# Residue replacements in a minibinder against 8-oxo-dGTP diphosphatase

The target was a bacterial 8-oxo-dGTP diphosphatase.

Target sequence: MILPPKITAMVYCTRDRQVLLLKRTKPPFVGFWVAPGGKLEAGESPVQAAVREFAEETGLYAQDAVLRGIIRETSPVADWQWLMFMYRVTAFTGELLAAPPEGELIWVDIDRLPDLTLPDADRVFAPRLLADTPGVYEAVFTYDESKRLIDVWEHVP

Starting binder sequence: NGEIDRAVRQLLRIIAYLQKNFPNDAPRLLKVLADRVRYVKRAFDRGLMSAEEAKRRLRRSGRLAYRVLKHTGDTSGETQALMATAQYIIDHV

Backbone model:
């Protein structure tokens, strides 16, 4: 039986052609670089969760947050189901935490993303979400029972 | 129950203080924190949230409030007292 998706909000924060990434310490994708973010709590909208999770995980305080993507990840595995809201942040205050609680943080040149260990879906959607094209990207990433990516549907705005 | 109510009032006071005196430091986050704290209070009072979960969310809100207070760089006695209040919530709620 396929369970309802976990709903998350994630932030691509950029400055000077760099993006802020977090090296995961918890499943899924331990050791992979991803956008900071996490699950919505009861009573939160996606943008509220994005702003909160970004502050909690990075120490930066978003001054903007623009919805850039809505991404479904799905598989035959009952509890491997996600609906992710992806935000772009381009203005912020604060300073990166010295001891980030969810994992190491780095600023990475956007052109160097292919050199990092990213999840397969993130390799596809990061260029879409970091492009200057307006609108909201949508996608469905389908995995097999071994959690390997096997299909991608995209709506590029 | 009294502990949760007190923590809610203390956090809303800290947030209001930050919004009034340091309006440009973290305005989006401060709005989110205020909404979260009010939601926690309402959900707890209505039996929709356990005391354990309410306390967890209040402690996390306290940690963020403390970070914003520290970020201001303000050394006044009032800011220091509010930092101590936030620290108490983090440690004891």
């Amino acid at each position: 039986m396929i369970l309802p998706p976990k709903i998350t909000a994630m932030v691509y924060c950029t400055r000077d052609r760099q993006v802020l990434l977090l090296k995961r310490t918890k499943p899924p994708f331990v050791g992979f670089w991803v956008a900071p973010g996490g699950k919505l709590e009861a009573g939160e909208s996606p943008v509220q969760a994005a702003v909160r999770e970004f502050a909690e995980e990075t120490g930066l305080y978003a001054q903007d947050a623009v919805l850039r993507g809505i991404i479904r990840e799905t598989s035959p595995v009952a509890d491997w189901q996600w609906l992710m809201f992806m935000y772009r942040v381009t203005a912020f205050t604060g300073e990166l935490l010295a001891a980030p609680p969810e994992g190491e943080l780095i600023w990475v040149d956007i052109d160097r993303l292919p050199d990092l260990t990213l999840p397969d879906a993130d390799r596809v959607f990061a260029p879409r979400l970091l492009a200057d094209t307006p609108g909201v990207y949508e996608a469905v990433f389908t995995y097999d029972e071994s959690k390997r990516l096997i299909d991608v549907w995209e709506h590029v705005p | 129950n009294g502990e949760i109510d007190r923590a809610v009032r203390q956090l809303l006071r800290i947030i209001a203080y930050l919004q009034k005196n340091f309006p440009n430091d973290a305005p989006r986050l401060l709005k989110v924190l205020a909404d979260r704290v009010r939601y926690v209070k309402r959900a707890f009072d209505r039996g929709l949230m356990s005391a354990e979960e309410a306390k967890r969310r209040l402690r996390r809100s306290g940690r963020l409030a403390y970070r914003v207070l520290k970020h201001t760089g303000d050394t006044s006695g009032e800011t220091q007292a509010l930092m101590a209040t936030a620290q108490y919530i983090i440690d004891h709620v």

All structures and outcomes reported here were computed rather than measured, and remain plausible but untested predictions.

## 1. V68W

The model predicted that V68W greatly weakened the interface relative to the starting binder, which remained the parent. In the parent, V68 on helix 3 rested against target Y61. With tryptophan there, the binder could not be placed reliably on the target. The indole ring was probably too large for a space that suited a compact, branched side chain.

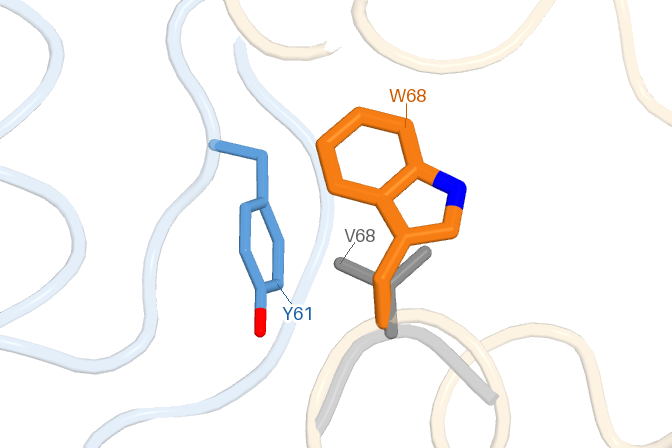
Binder replacement V68W beside target Y61, with the old side chain in gray, the new one in orange and the target residue in blue. Each close-up shows one of several predicted models, with close polar atoms joined by dashes; the text follows the consensus of the predictions, so the two can differ.

## 2. Y39Q/V68Y

The Y39Q/V68Y design was predicted to bind far less strongly than the parent and was discarded. Binder Y39, on helix 2, had covered target A42 and G43, while binder V68 had met target Y61. No dependable bound arrangement emerged. Crowding by another aromatic ring at position 68 would agree with design 1, although the two replacements were not separated here.

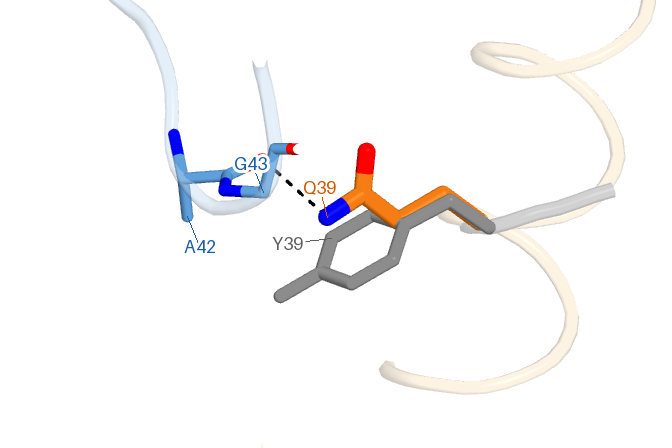
Binder replacement Y39Q with target A42 and G43.

## 3. L64R

The computed effect of L64R on binding was a large reduction, and the parent was retained. Binder L64, on helix 3, had lain against A55 and E56 of a target helix, whereas the variant had no well-defined binding mode. Although arginine could in principle pair with target E56, the result suggested that this site favored nonpolar packing over an added charge.

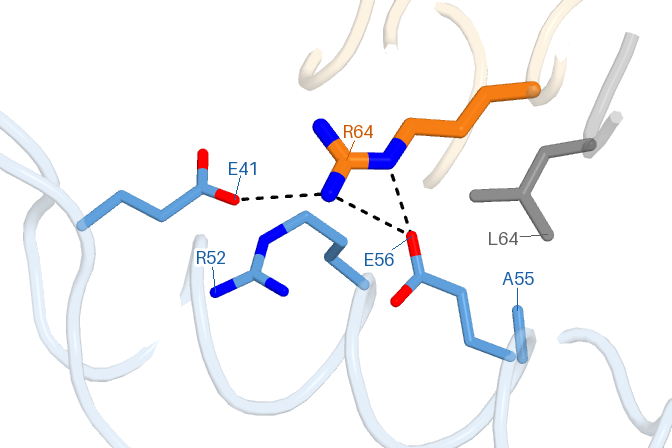
Binder replacement L64R with target E41, R52, A55 and E56.

## 4. R28V/V32G

Compared with the parent, R28V/V32G was expected to bind worse, and it was not kept. On helix 2, binder R28 had hydrogen-bonded to the backbone of target Q63 and leaned on Q63 and D64; valine met target V51 instead. Binder V32 had fitted against target Q48 and V51, but glycine only grazed Q48.

Elsewhere, binder L29 and L64 gained contact with target R52, binder R60 paired with target E53, and binder L64 left target A55. Glycine removes packing surface and tends to destabilize helices, but either replacement could have contributed to the decline.

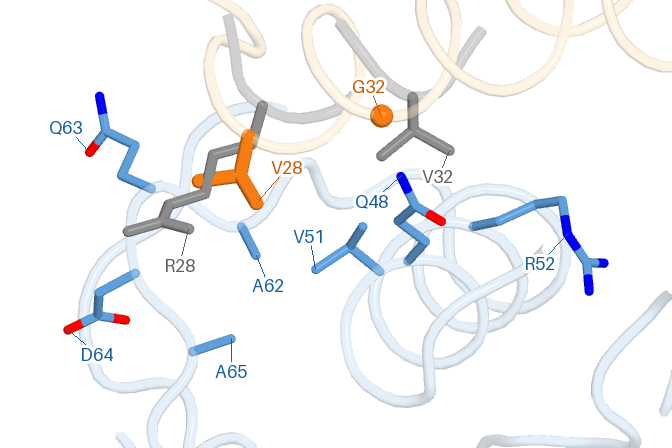
Binder replacements R28V/V32G with target residues including Q48, V51, Q63 and D64.

## 5. Y39V

Y39V was classed as neutral for predicted affinity, so the parent stood. The ring of binder Y39 had lain over A42 and G43 in a target loop, and the shorter valine made no lasting contact with the target. Since that packing disappeared at little apparent cost, it was probably a minor part of the interface.

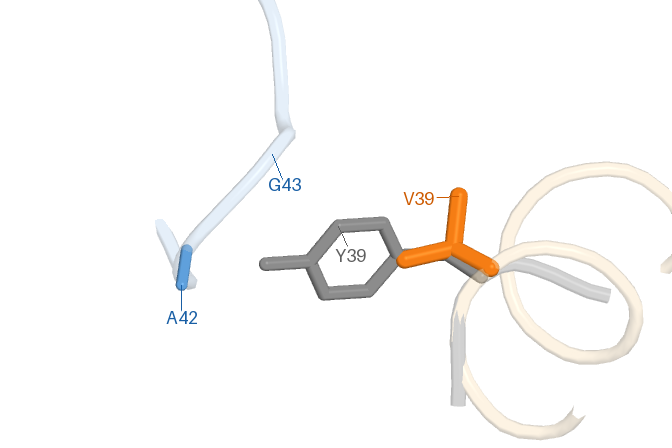
Binder replacement Y39V with target A42 and G43.

## 6. R67V

Set against the parent, R67V came out far worse in the prediction and was dropped. Binder R67, on helix 3, had formed hydrogen bonds to the backbone of target A55 and E56 and rested on target L97. The valine variant found no convincing position on the target. Valine has neither the reach nor the side-chain hydrogen-bond donors of arginine, which may explain the loss.

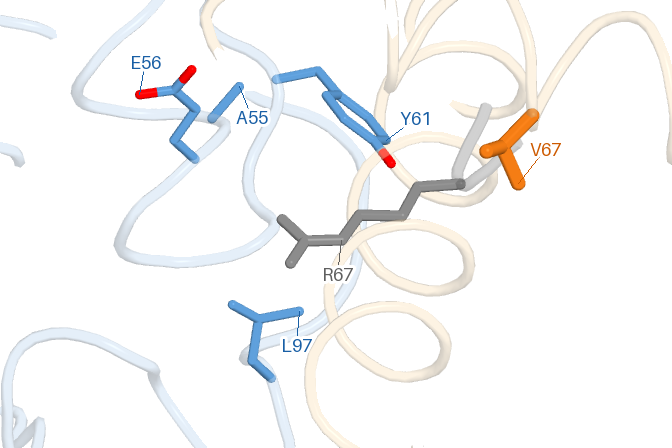
Binder replacement R67V, laid onto the parent's pose, with target A55, E56, Y61 and L97.

## 7. D25L

The model predicted that D25L strengthened the interface, and this design became the parent. Binder D25, in the loop before helix 2, had made a backbone hydrogen bond to target T93. Leucine preserved that bond, added a backbone hydrogen bond to target Q63 and settled against target Y61. Binder H71 also gained a hydrogen bond to target Y61, while binder N24 lost its backbone bond to target Q63. The benefit plausibly came from exchanging a charged group for a nonpolar one able to cover the tyrosine ring.

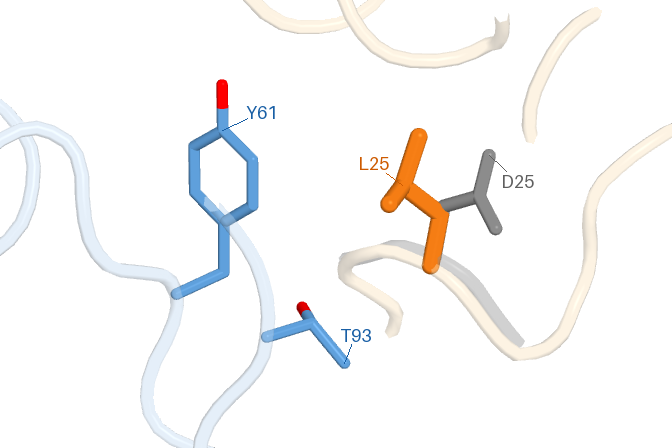
Binder replacement D25L with target Y61 and T93.

## 8. V32A

In the model, the V32A design appeared to bind less strongly than the new parent, and it was set aside. Alanine still touched target Q48 but lacked valine's contact with target V51. A new hydrogen bond from binder D35 to target Q48 evidently did not compensate. Together with design 4, this suggested that position 32 needed enough nonpolar bulk to reach target V51.

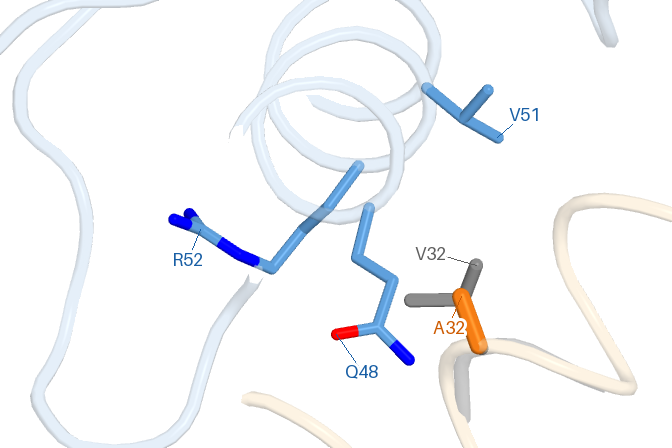
Binder replacement V32A with target Q48, V51 and R52.

## 9. L64P

Judged against the parent, the predicted effect of L64P was a large reduction in binding, and leucine was retained. Proline gave up the packing against target A55 and E56 and formed no stable contact of its own. Binder R36 and R57 also lost their packing against target E44 and E41, respectively, and binder R60 lost its salt bridge to target E56. Proline cannot donate a backbone hydrogen bond, so distortion of helix 3 could account for these wider losses.

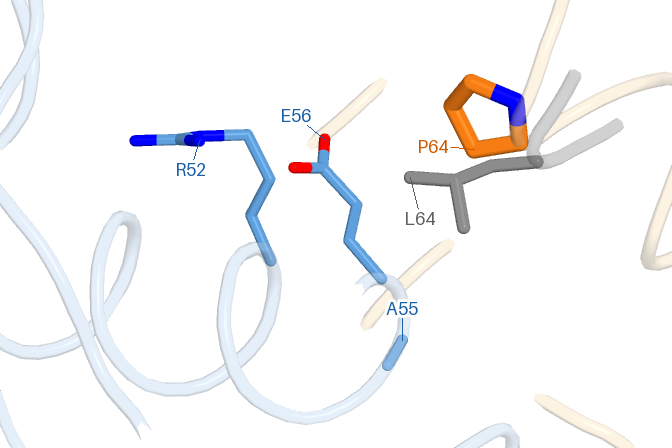
Binder replacement L64P with target R52, A55 and E56.

## 10. R28S/R60N

R28S/R60N was expected to bind about as well as the parent and did not displace it. Serine lost the hydrogen bond from binder R28 to target Q63 and only brushed target V51, A62 and Q63. On helix 3, asparagine exchanged the salt bridges of binder R60 with target E41 and E56 for a hydrogen bond to E56. Binder N24 regained its backbone bond to target Q63, and binder R36 no longer lay against target E44. Removing a positive charge near target R52 may have offset some of the losses.

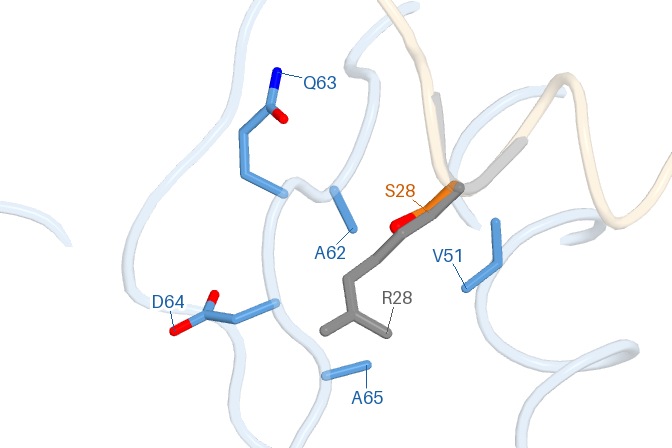
Binder replacement R28S with target V51, A62, Q63, D64 and A65.

## 11. R67Y

The prediction classed R67Y as affinity-reducing, and it was not carried forward. Binder R67 had bonded to the backbone of target A55 and contacted target L97; tyrosine instead made a backbone hydrogen bond to target Y61. Packing of binder R36 against target E44, and of binder R57 against target E41, was also lost. As with valine, the result pointed to a preference for arginine's long, flexible hydrogen-bond donor.

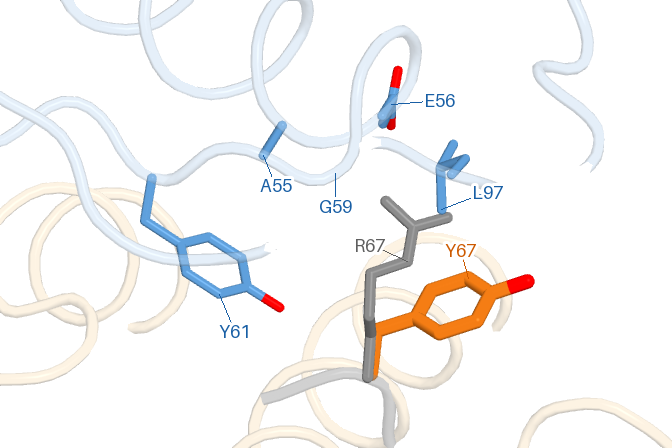
Binder replacement R67Y with target A55, E56, G59, Y61 and L97.

## 12. A26L

With the parent as reference, A26L was computed to be far worse and was rejected. Binder A26, in the loop before helix 2, had sat against target Y61, and the leucine variant yielded no trustworthy complex. Although leucine had helped at the adjacent position, position 26 apparently had room for little more than a methyl group.

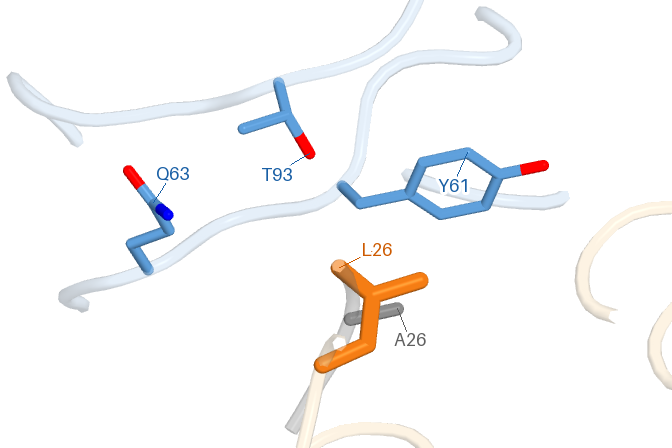
Binder replacement A26L with target Y61, Q63 and T93.

## 13. R28K

The model predicted that R28K left the strength of the interface about the same, and the parent was unchanged. Lysine lay along target Q63 and D64 as arginine had, but lacked the hydrogen bond to the Q63 backbone. That bond therefore seemed dispensable, in agreement with design 10.

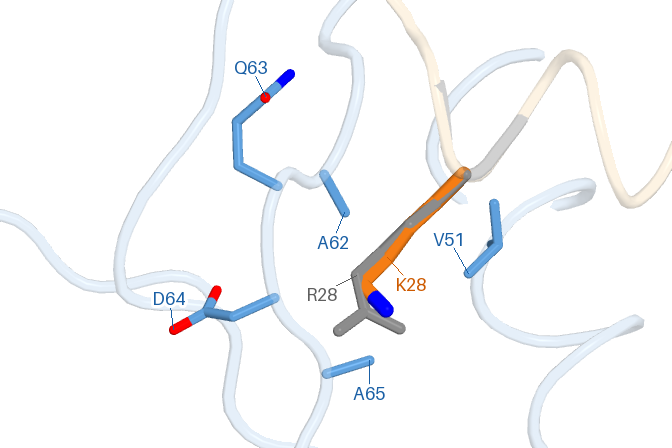
Binder replacement R28K with target V51, A62, Q63, D64 and A65.

## 14. D35I/R60K

The D35I/R60K design was predicted to bind about as strongly as the parent and was not adopted. Binder position 35, on helix 2, only skimmed target Q48 with either side chain. Lysine reproduced the salt bridges of binder R60 to target E41 and E56, its packing against E56 and its proximity to the positive target R52. Binder R36 lost its packing against target E44. A conserved charge at one site and marginal contact at the other were consistent with the outcome.

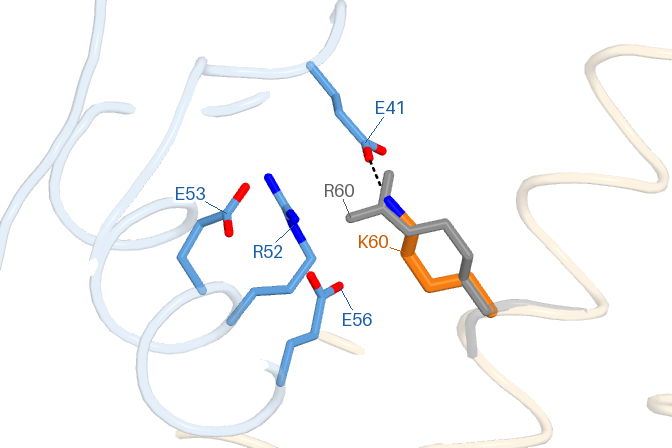
Binder replacement R60K with target E41, R52, E53 and E56.

## 15. L48E/H71N

The computed effect of L48E/H71N on binding was an improvement, and this design became the parent. Binder position 48 lay in a loop and had no persistent target contact before or after. On helix 3, asparagine at position 71 both touched and hydrogen-bonded to target Y61, as histidine had. Binder D35 gained a hydrogen bond to target Q48, but that bond had also appeared in the unfavorable design 8. The contacts did not clearly explain the gain, and neither replacement could be credited alone.

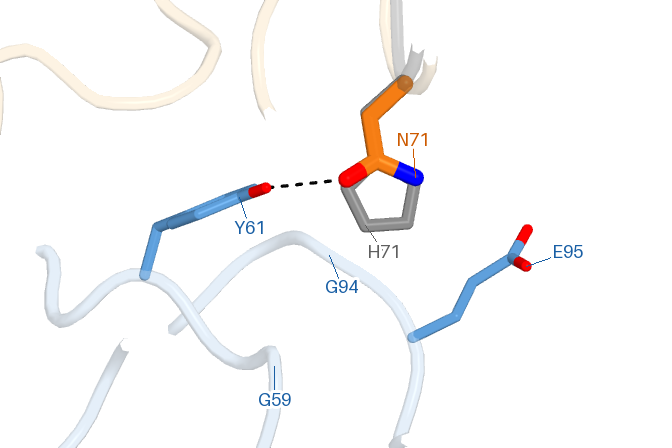
Binder replacement H71N with target G59, Y61, G94 and E95.

## 16. N24D

Relative to the new parent, N24D was expected to bind about equally well, and it was not retained. Both residues at this binder loop position made only glancing contact with target Q63 and T93. The added negative charge probably remained exposed to solvent, where it would matter little.

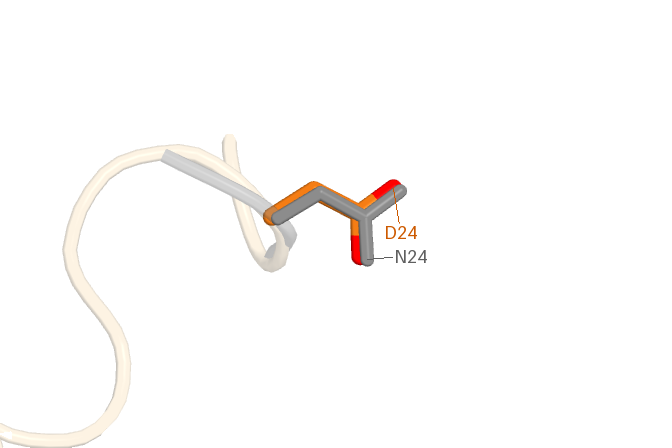
Binder replacement N24D, with no target residue near enough to be drawn.

## 17. A26D/E53P

A26D/E53P was classed as sharply reducing predicted affinity, and the parent stood. Binder A26 had contacted target Y61, while binder E53, on helix 3, had lain near the similarly charged target E41. The variant could not be positioned with confidence. Any relief of repulsion may have been outweighed by a carboxylate pressed against the tyrosine, by proline disturbing the helix, or by both.

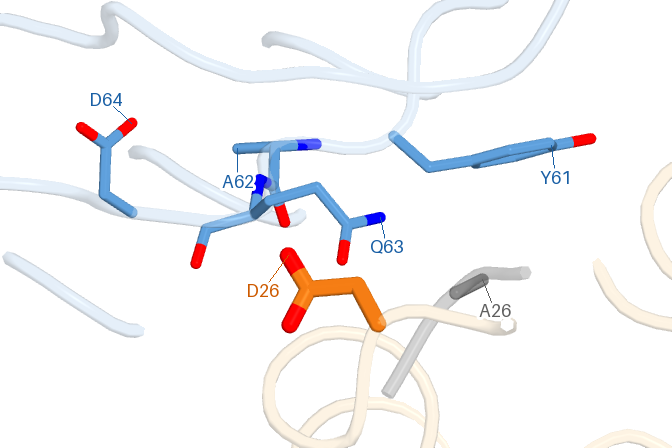
Binder replacement A26D, laid onto the parent's pose, with target Y61, A62, Q63 and D64.

## 18. L29Q/R60L

Against the parent, L29Q/R60L came out far worse in the model and was discarded. Binder L29, on helix 2, had nestled among target V51, A55 and Y61, and binder R60 had formed salt bridges with target E41, E53 and E56. No reliable complex was obtained. Because design 10 had tolerated an uncharged residue at position 60, a polar glutamine in the nonpolar patch was a plausible cause, though a penalty from leucine beside the target's glutamates could not be excluded.

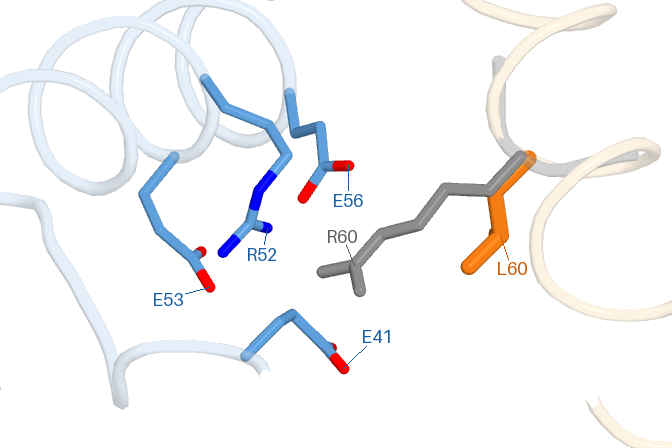
Binder replacement R60L, laid onto the parent's pose, with target E41, R52, E53 and E56.

## The resulting binder and the target's preferences

The best design overall was design 15, which carried D25L/L48E/H71N. It was predicted to bind far better than the starting binder, and its interface was modelled with confidence.

Final binder sequence: NGEIDRAVRQLLRIIAYLQKNFPNLAPRLLKVLADRVRYVKRAFDRGEMSAEEAKRRLRRSGRLAYRVLKNTGDTSGETQALMATAQYIIDHV

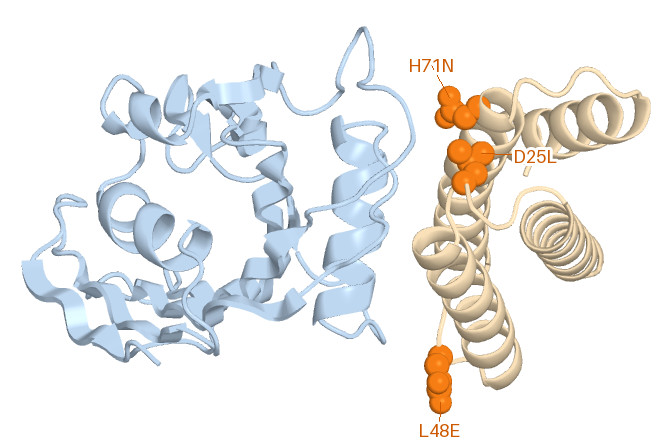
The whole final complex, with the target in pale blue, the binder in pale orange and the side chains that differ from the start as orange spheres.

The predictions favored a closely fitted, largely nonpolar surface around target Y61 and the neighboring V51 and A55. On the binder, this meant leucine at positions 25, 29 and 64, alanine at 26, and valine at 32 and 68, although position 29 was changed only in combination. Arginine was preferred at binder position 67, where it reached the target backbone. Binder N71 supplied a hydrogen bond to target Y61, but its advantage was seen only together with L48E.

Binder R56, R57 and R60 offered positive charge to target E41 and nearby glutamates. The first two were never varied, while position 60 accepted lysine or asparagine in paired replacements. Binder positions 24, 28, 35 and 39 also tolerated some change. The predictions argued against large side chains at binder positions 26 and 68, a smaller one at 32, arginine or proline at 64, and valine or tyrosine at 67. Less directly, they also disfavored charged or polar groups at 26 and 29, where the binder met target Y61.